Client: The site I want to cover mixes small nonpolar side chains with lysines, glutamates and histidines. How can a binder bury the greasy parts while giving the charged ones suitable partners?

Consultant: That depends on both the size and the chemistry of each side chain. Any binding effect I describe is a computational estimate, as are the structures, and still needs testing at the bench. What are the proteins?

Client: The target is a Bet v I/Major latex protein domain-containing protein from Oleeae: MGVITYDNEITSSIPPTKMFKAFILDSDNLIPKVLPQAIKNVEILEGDGGVGTVKFITFGEGSQYKSVKHRVDGIDEANCTYSYSIIEGDVLEAGDLEKISYHVKIEPAADGGSVCKTKSTYHTKGIKEITEEKIKEGKEKAHAMFKAIEGYLHANPHAYN

The starting minibinder is: MTKEEKYFRKYVILAKEYQKLADLIKKAKGDPKRRRRAKRKRKRVQEAMDQVLRILEKLDEQQ

Here is the predicted structure of the unmutated complex.
Amino acid sequence: MGVITYDNEITSSIPPTKMFKAFILDSDNLIPKVLPQAIKNVEILEGDGGVGTVKFITFGEGSQYKSVKHRVDGIDEANCTYSYSIIEGDVLEAGDLEKISYHVKIEPAADGGSVCKTKSTYHTKGIKEITEEKIKEGKEKAHAMFKAIEGYLHANPHAYN
Amino acid sequence: MTKEEKYFRKYVILAKEYQKLADLIKKAKGDPKRRRRAKRKRKRVQEAMDQVLRILEKLDEQQ
């Protein structure tokens, strides 16, 4: 019955095109490799990776949640944007949520790196509000993921060229 | 080498060790004691990985 929106920014030394290829286009293979304690497996349930694709994501041993279904809502490689929704999973039950939608834009930074801007939208079922602790938890998890990817790209400088 | 770069390198080493232990756990299907020991070590590596990522987060906040 409600919509609550949050914005977040994360900076990286990695250029925007390389970050988009690694984090967005090849994320299904890369993230379980570099952050296996958080993401154990990604499986395509429907689609070919484009808009309308549904992914089943199994969380790792370090996660308080078990799994989610992730639907690809939009992808624009030229503008480095990606939109997706969490449409099922125990994370939705825990927050009394119908779904969570994300819009990601990766922009160039002044120093040659990138800025990842994320708009998160929580679609609530009832009158419960998202707590500050849950928002902080999400920001910390996102930041950890970006740092793991950044570390991988520094160690593998020819990857995703 | 910057402090941040040093922790990036440490994280990559830990992630490789995590993967080796995951493979060992798979290979040891018929040996419950070896699997249990490998799982304990993997958990310790996971804790170290998480700590390195928190340190990297704090370094970004100090900018």
């Amino acid at each position: 019955m409600g919509v609550i929106t949050y914005d977040n920014e994360i900076t990286s030394s990695i250029p925007p095109t390389k970050m988009f290829k690694a984090f967005i286009l090849d994320s299904d293979n890369l993230i379980p490799k570099v952050l296996p304690q958080a993401i154990k497996n990604v499986e395509i349930l429907e689609g070919d990776g484009g808009v309308g694709t549904v992914k089943f994501i199994t969380f790792g041993e370090g996660s308080q949640y078990k799994s989610v279904k992730h639907r690809v809502d939009g992808i624009d490689e030229a503008n480095c944007t990606y939109s997706y929704s969490i449409i099922e999973g125990d994370v939705l039950e825990a927050g009394d949520l119908e779904k969570i939608s994300y819009h990601v834009k990766i922009e160039p930074a002044a120093d040659g790196g990138s800025v990842c801007k994320t708009k998160s939208t929580y679609h609530t079922k009832g009158i419960k509000e998202i707590t500050e602790e849950k928002i902080k938890e999400g920001k910390e998890k996102a930041h950890a993921m970006f740092k793991a990817i950044e570390g991988y790209l520094h160690a593998n400088p020819h990857a995703y060229n | 080498m910057t402090k941040e770069e040093k922790y990036f390198r440490k994280y990559v080493i830990l992630a490789k060790e995590y993967q080796k232990l995951a493979d060992l756990i798979k290979k040891a299907k018929g040996d419950p004691k070896r699997r249990r020991r490998a799982k304990r070590k993997r958990k310790r590596v996971q804790e170290a990985m998480d700590q390195v990522l928190r340190i990297l987060e704090k370094l970004d906040e100090q900018q």

Consultant: Two binder helices lie across a site that includes target Lys33 to Gln37 and the helix running from Glu140 to Ala155. Each round is compared with the template, meaning the best design so far.

Client: What does the replacement L53F do?

Consultant: It gives a far poorer predicted binder. Leu53, on the binder's second helix, rests against target Ala144, and with phenylalanine there is no reliable placement for the binder. A rigid ring probably needs more room than this spot offers.

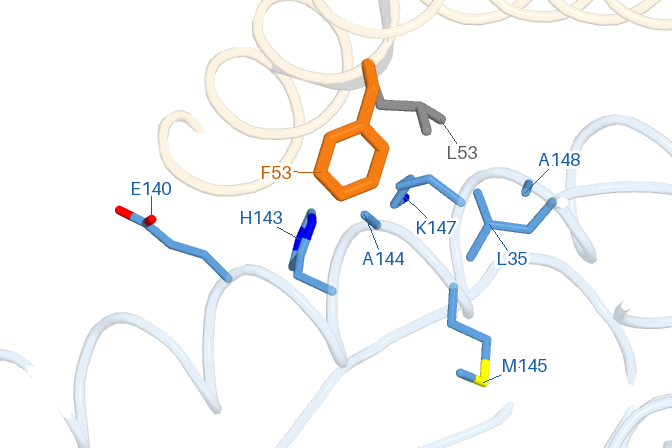
L53F overlaid on the earlier pose near target Ala144 and Lys147, with the old side chain gray, the new one orange and target residues blue. In every panel, a dashed line is a polar contact in that particular model; some don't hold up in repeat predictions, and the text doesn't count them.

Client: And Q19N?

Consultant: That is predicted to bind much more tightly. Gln19, on the binder's first helix, only grazes target Lys33. Asparagine hydrogen-bonds to the Lys33 backbone and sits against target Pro36. Being one methylene shorter seems to put the amide in the right place, with less flexibility to lose. This design becomes the template.

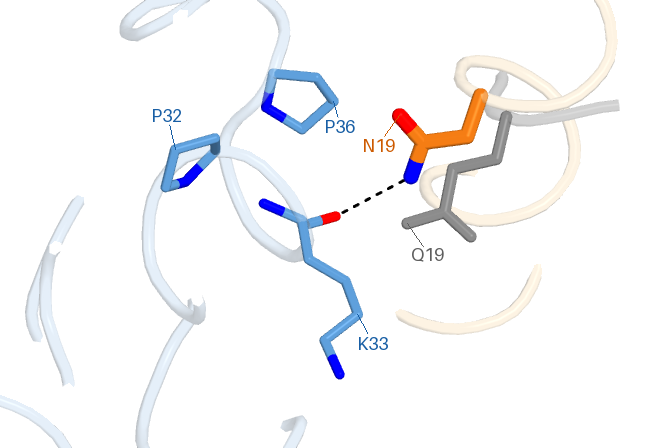
Q19N beside target Pro32, Lys33 and Pro36.

Client: How does L56E fare?

Consultant: It is predicted to destabilize the complex severely. Binder Leu56 lies against target Lys147, and the glutamate variant has no dependable pose. An acid beside a lysine sounds attractive, but lysine also has a long hydrocarbon stem, which leucine may be covering.

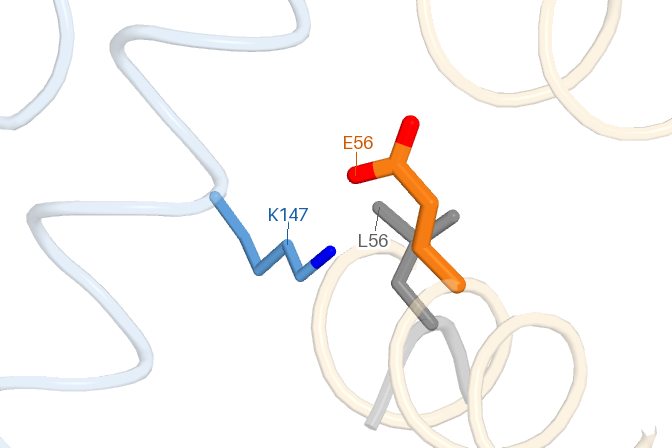
L56E next to target Lys147.

Client: What about Y11D?

Consultant: The prediction is that it is very damaging. Tyr11, on the binder's first helix, hydrogen-bonds to the target's Val34 backbone and to Gln37, while contacting Ala148. No trustworthy arrangement emerges with aspartate, which is presumably too short for those bonds and brings a charge where the ring was.

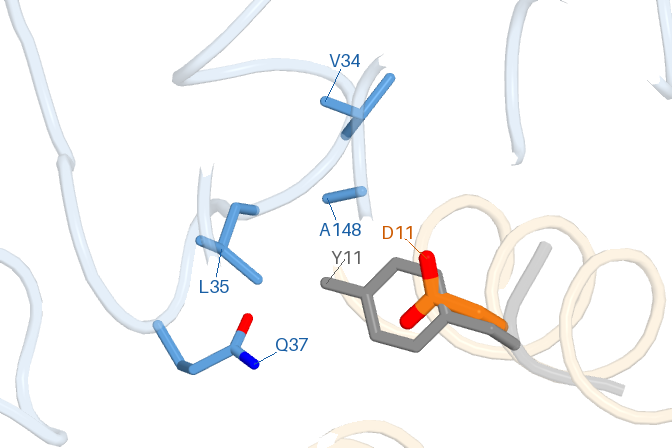
Y11D with target Val34, Leu35, Gln37 and Ala148.

Client: What happens with M49W?

Consultant: Much weaker binding is predicted. Met49, on the binder's second helix, fits against target Pro36 and Gln37, whereas tryptophan leaves the docking uncertain. A flexible methionine can follow the contour of that loop in a way that a broad indole probably cannot.

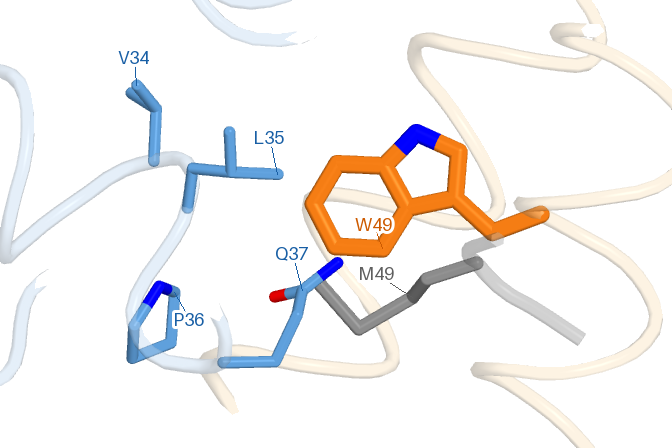
M49W by the target stretch from Val34 to Gln37.

Client: Suppose Y11A and E57D are combined.

Consultant: The pair is far inferior by the score. Alanine removes the binder's Tyr11 ring and hydroxyl, while aspartate shortens Glu57, which leans on target His143 from the second helix. The pose becomes unreliable. Losing tyrosine is a plausible cause, given the aspartate result at 11, but the two effects cannot be separated.

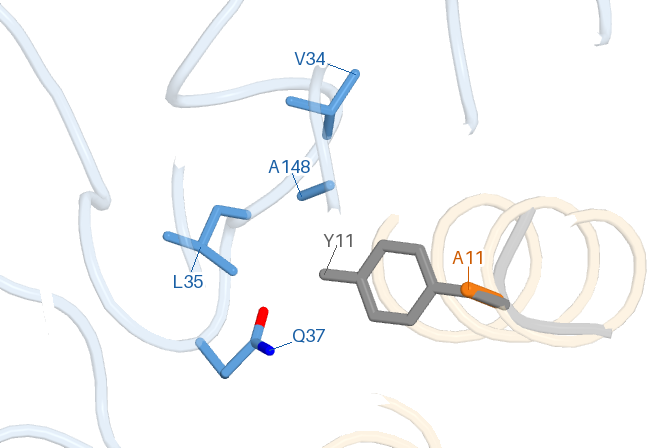
Y11A superimposed on the earlier pose, with target Val34, Gln37 and Ala148.

Client: And D60F?

Consultant: It is predicted to be highly damaging. Asp60, near the end of the binder's second helix, hydrogen-bonds to target His143 and forms a salt bridge with Lys147. Phenylalanine can do neither, which may be why no convincing complex appears.

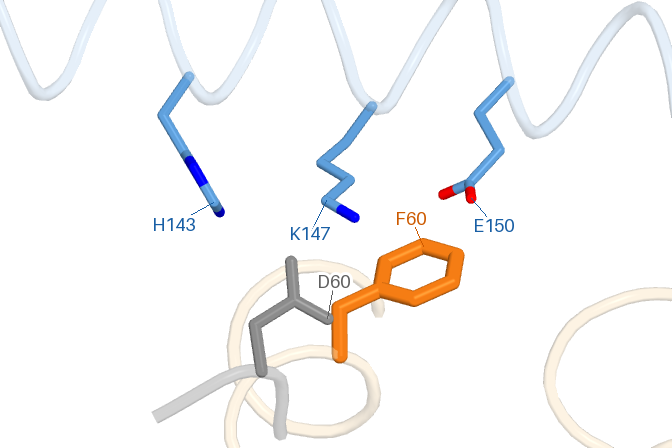
D60F near target His143, Lys147 and Glu150.

Client: How about F8Q with R42Y?

Consultant: Together they make a much poorer predicted binder. Phe8, on the binder's first helix, covers target Lys147, Glu150, Gly151 and His154, while Arg42 on the second just brushes target Glu61. The variant's position is unresolved. Glutamine may be too polar for that patch, and tyrosine gives up a positive charge near an acid, so either could be responsible.

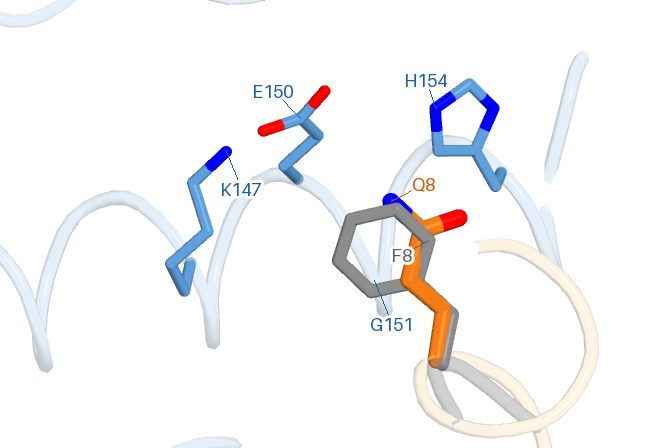
F8Q overlaid on the earlier pose, with target Lys147, Glu150, Gly151 and His154.

Client: What do Y11R and E57R give?

Consultant: This combination is predicted to bind far more weakly. The template has binder Tyr11 bonded to target Val34 and Gln37, and binder Glu57 against target His143, but the variant cannot be placed with confidence. Every design lacking that tyrosine has suffered, so I suspect its loss. This round cannot judge arginine at 57 separately.

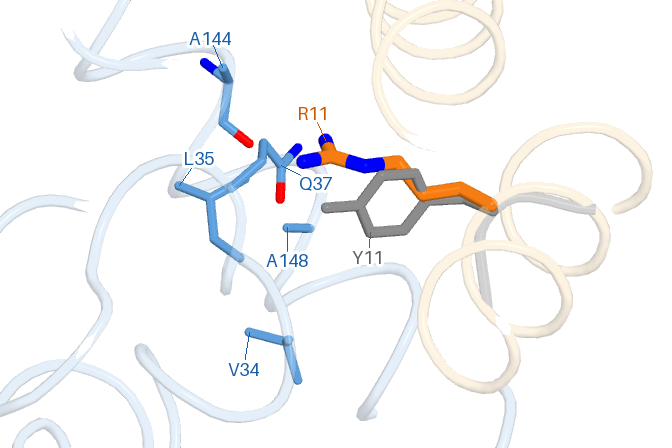
Y11R set onto the earlier pose, with target Val34, Gln37, Ala144 and Ala148.

Client: Consider V12F with D60N.

Consultant: They are predicted to destabilize the complex greatly, leaving no credible pose. Val12, on the binder's first helix, touches target Ala155, where phenylalanine might be crowded. Asparagine keeps the shape of binder Asp60 but lacks the charge for a salt bridge to target Lys147. Both explanations remain possible.

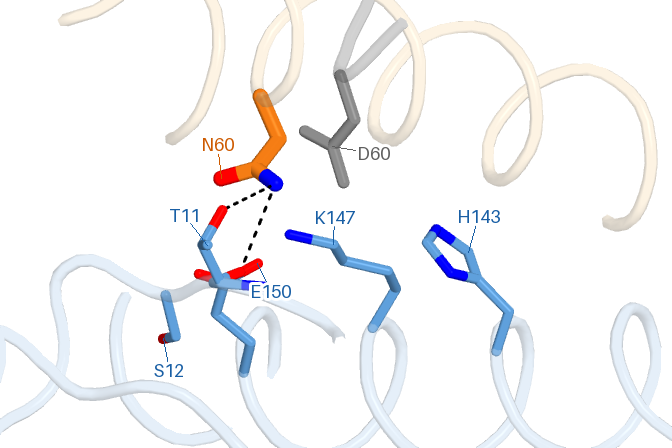
D60N with target His143, Lys147 and Glu150.

Client: And E4R together with E57A?

Consultant: By the score, that design is greatly inferior. Glu4, early in the binder's first helix, pairs with target Lys147, although it also lies near the like-charged Glu150. Arginine might suit Glu150 but repel the lysine, and alanine at binder position 57 removes most of the side chain that meets target His143. With no firm pose, I cannot apportion the loss.

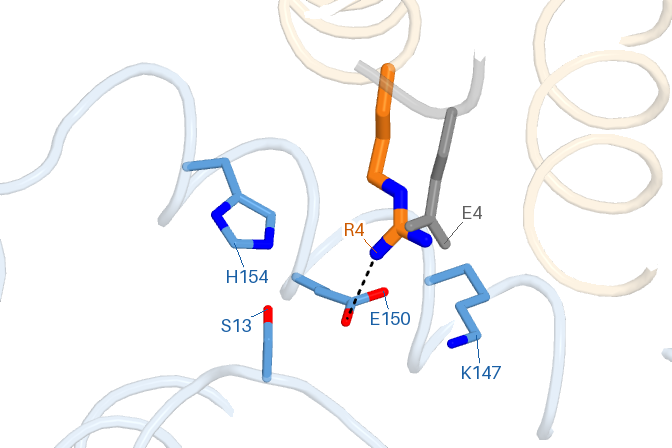
E4R near target Lys147, Glu150 and His154.

Client: What does N19Y do?

Consultant: It is predicted to bind much more weakly. Binder Asn19 bonds to the target's Lys33 backbone and touches Pro36. Tyrosine instead meets target Leu35, Gln37, Ala38, Gly62 and Ala144, with the binder in a different pose. Those contacts belong to a less favorable arrangement, and I infer that the original one suits a short amide better than a large ring.

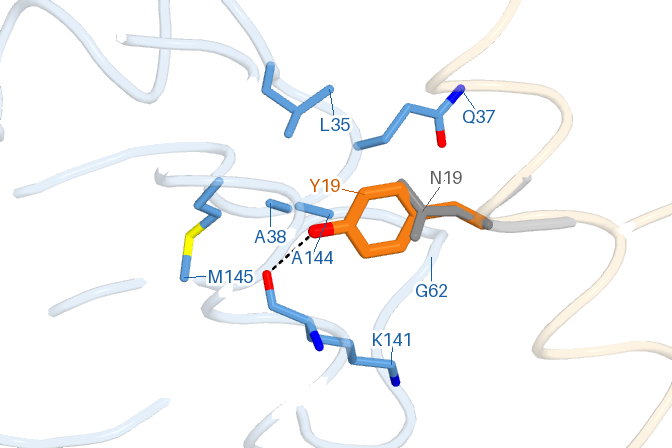
N19Y with the old binder overlaid on the new pose, near target Leu35, Gln37, Ala38, Gly62 and Ala144.

Client: How does F8W compare?

Consultant: It is a far poorer predicted binder. Binder Phe8 lies over the target helix around Gly151, and tryptophan yields no secure docking. Glycine lets a neighboring helix approach closely, so the larger ring system may hold the two apart.

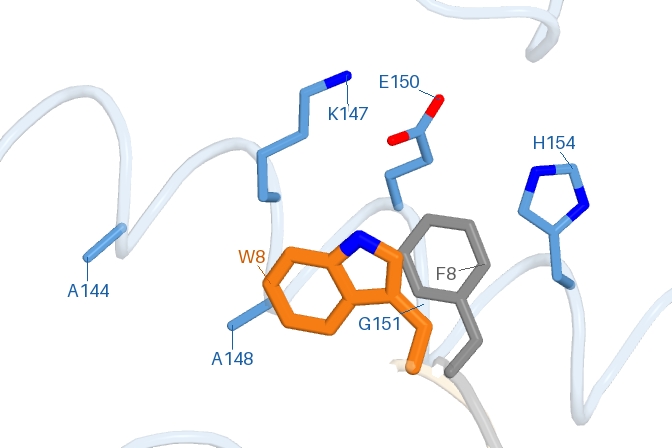
F8W against target Lys147, Glu150, Gly151 and His154.

Client: And D50T?

Consultant: That is predicted to be seriously damaging. In the template, Asp50 on the binder's second helix hydrogen-bonds to target Gln37. With threonine, the binding mode is in doubt. Its hydroxyl may not reach as far, and its branching close to the backbone is less suited to a helix.

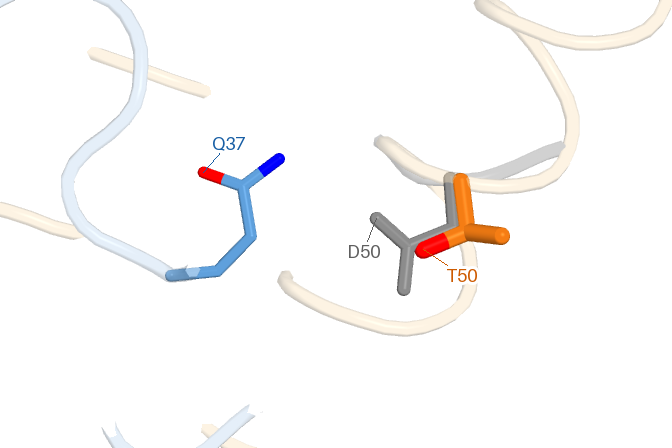
D50T superimposed on the earlier pose beside target Gln37.

Client: What about Q46M with D50N?

Consultant: The pair is predicted to stabilize the complex. On the binder's second helix, Gln46 touches only target Gln37, whereas methionine also reaches Glu61 and Gly62. Asn50 keeps the hydrogen bond to Gln37, suggesting that reach matters more there than charge. Target Glu61 also gains a hydrogen bond and packing from binder Tyr18, and a salt bridge from binder Arg42. Neither replacement can take sole credit, and both enter the template.

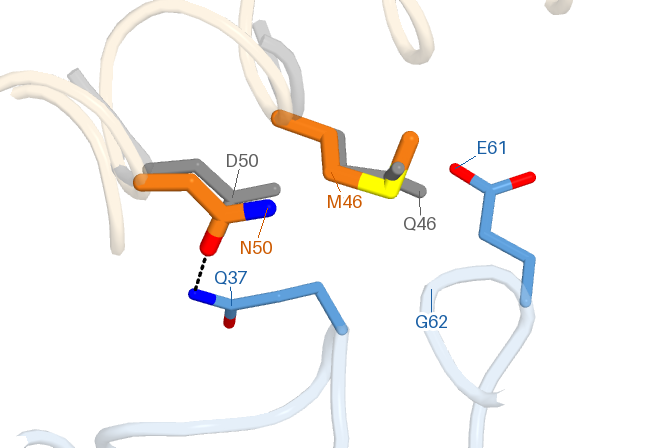
Q46M and D50N with target Gln37, Glu61 and Gly62.

Client: What does L53F do in this template?

Consultant: Once again, far weaker binding is predicted. Binder Leu53 now touches target Lys147 as well as Ala144, and phenylalanine still leaves the placement uncertain. The same result in two backgrounds supports the idea that space here is limited.

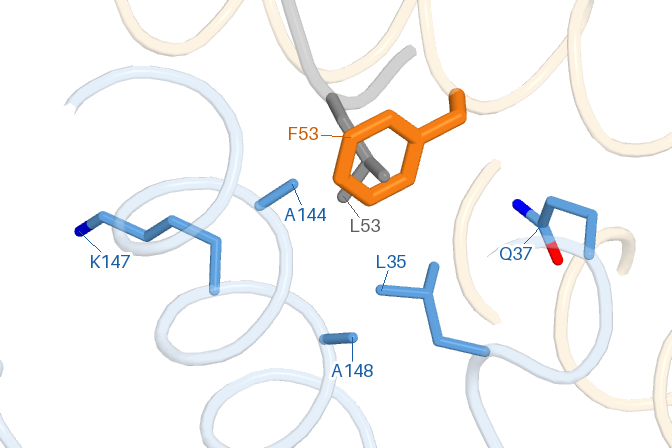
L53F among target Leu35, Gln37, Ala144, Lys147 and Ala148.

Client: And F8L with E57R?

Consultant: That combination is a better predicted binder. Binder Leu8 keeps phenylalanine's contacts with target Lys147, Glu150 and Gly151, though not His154. Binder Arg57 still meets target His143, as glutamate did, and now lies against Glu140 and forms a salt bridge with it. The charge pairing is appealing, but neither change is isolated. It does suggest that losing Tyr11 was the trouble when E57R appeared earlier. Both replacements are carried forward.

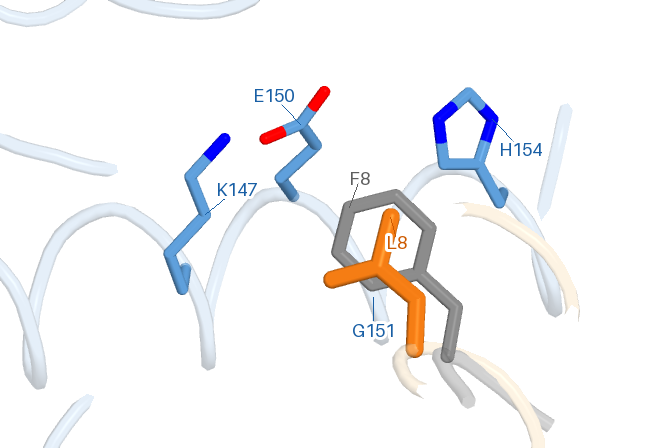
F8L with target Lys147, Glu150, Gly151 and His154.

Client: Which design is best overall?

Consultant: The one carrying F8L, Q19N, Q46M, D50N and E57R. It is predicted to bind far more tightly than the starting design, and its modelled interface is confident.

Its sequence is: MTKEEKYLRKYVILAKEYNKLADLIKKAKGDPKRRRRAKRKRKRVMEAMNQVLRILRKLDEQQ

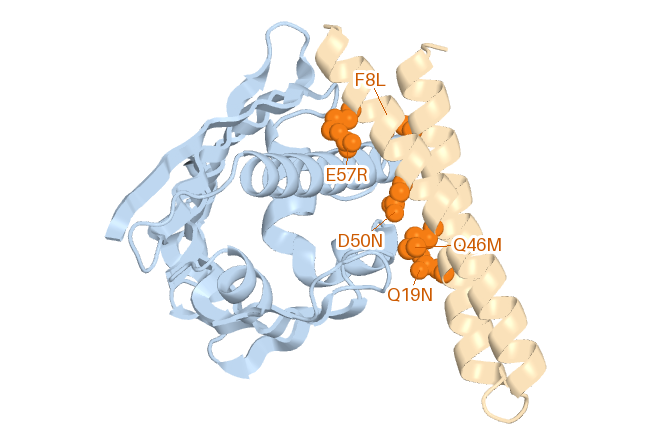
The final complex, with the target pale blue, the binder pale orange and the side chains that differ from the start as orange spheres.

Client: So what does this target want from a binder?

Consultant: Around target Lys33 to Gln37, the predictions favor hydrogen bonding at the right reach: binder Tyr11 to the Val34 backbone and Gln37, Asn19 to the Lys33 backbone, and asparagine or aspartate at 50 to Gln37. Flexible methionines at binder positions 46 and 49 supply packing, while Tyr18 and Arg42 engage target Glu61.

Along the target helix, they favor moderately sized nonpolar side chains on the binder: leucine or phenylalanine at 8 and valine at 12 near target Gly151, Leu53 on target Ala144, and Leu56 on target Lys147. Complementary charges surround these, with binder Glu4 and Asp60 pairing with target Lys147, and binder Arg57 with target Glu140. The evidence for positions 4, 12, 42, 46 and 57 is less direct, since they change only in pairs, and Tyr18 is never varied.

The predictions argue against replacing binder Tyr11, and against tryptophan at 8 or 49, tyrosine at 19, phenylalanine at 53 or 60, threonine at 50 and glutamate at 56. Most of those variants have no reliable pose, so crowding and lost bonds remain inferences, but extra bulk on this face is consistently disfavored when it comes as a larger aromatic ring.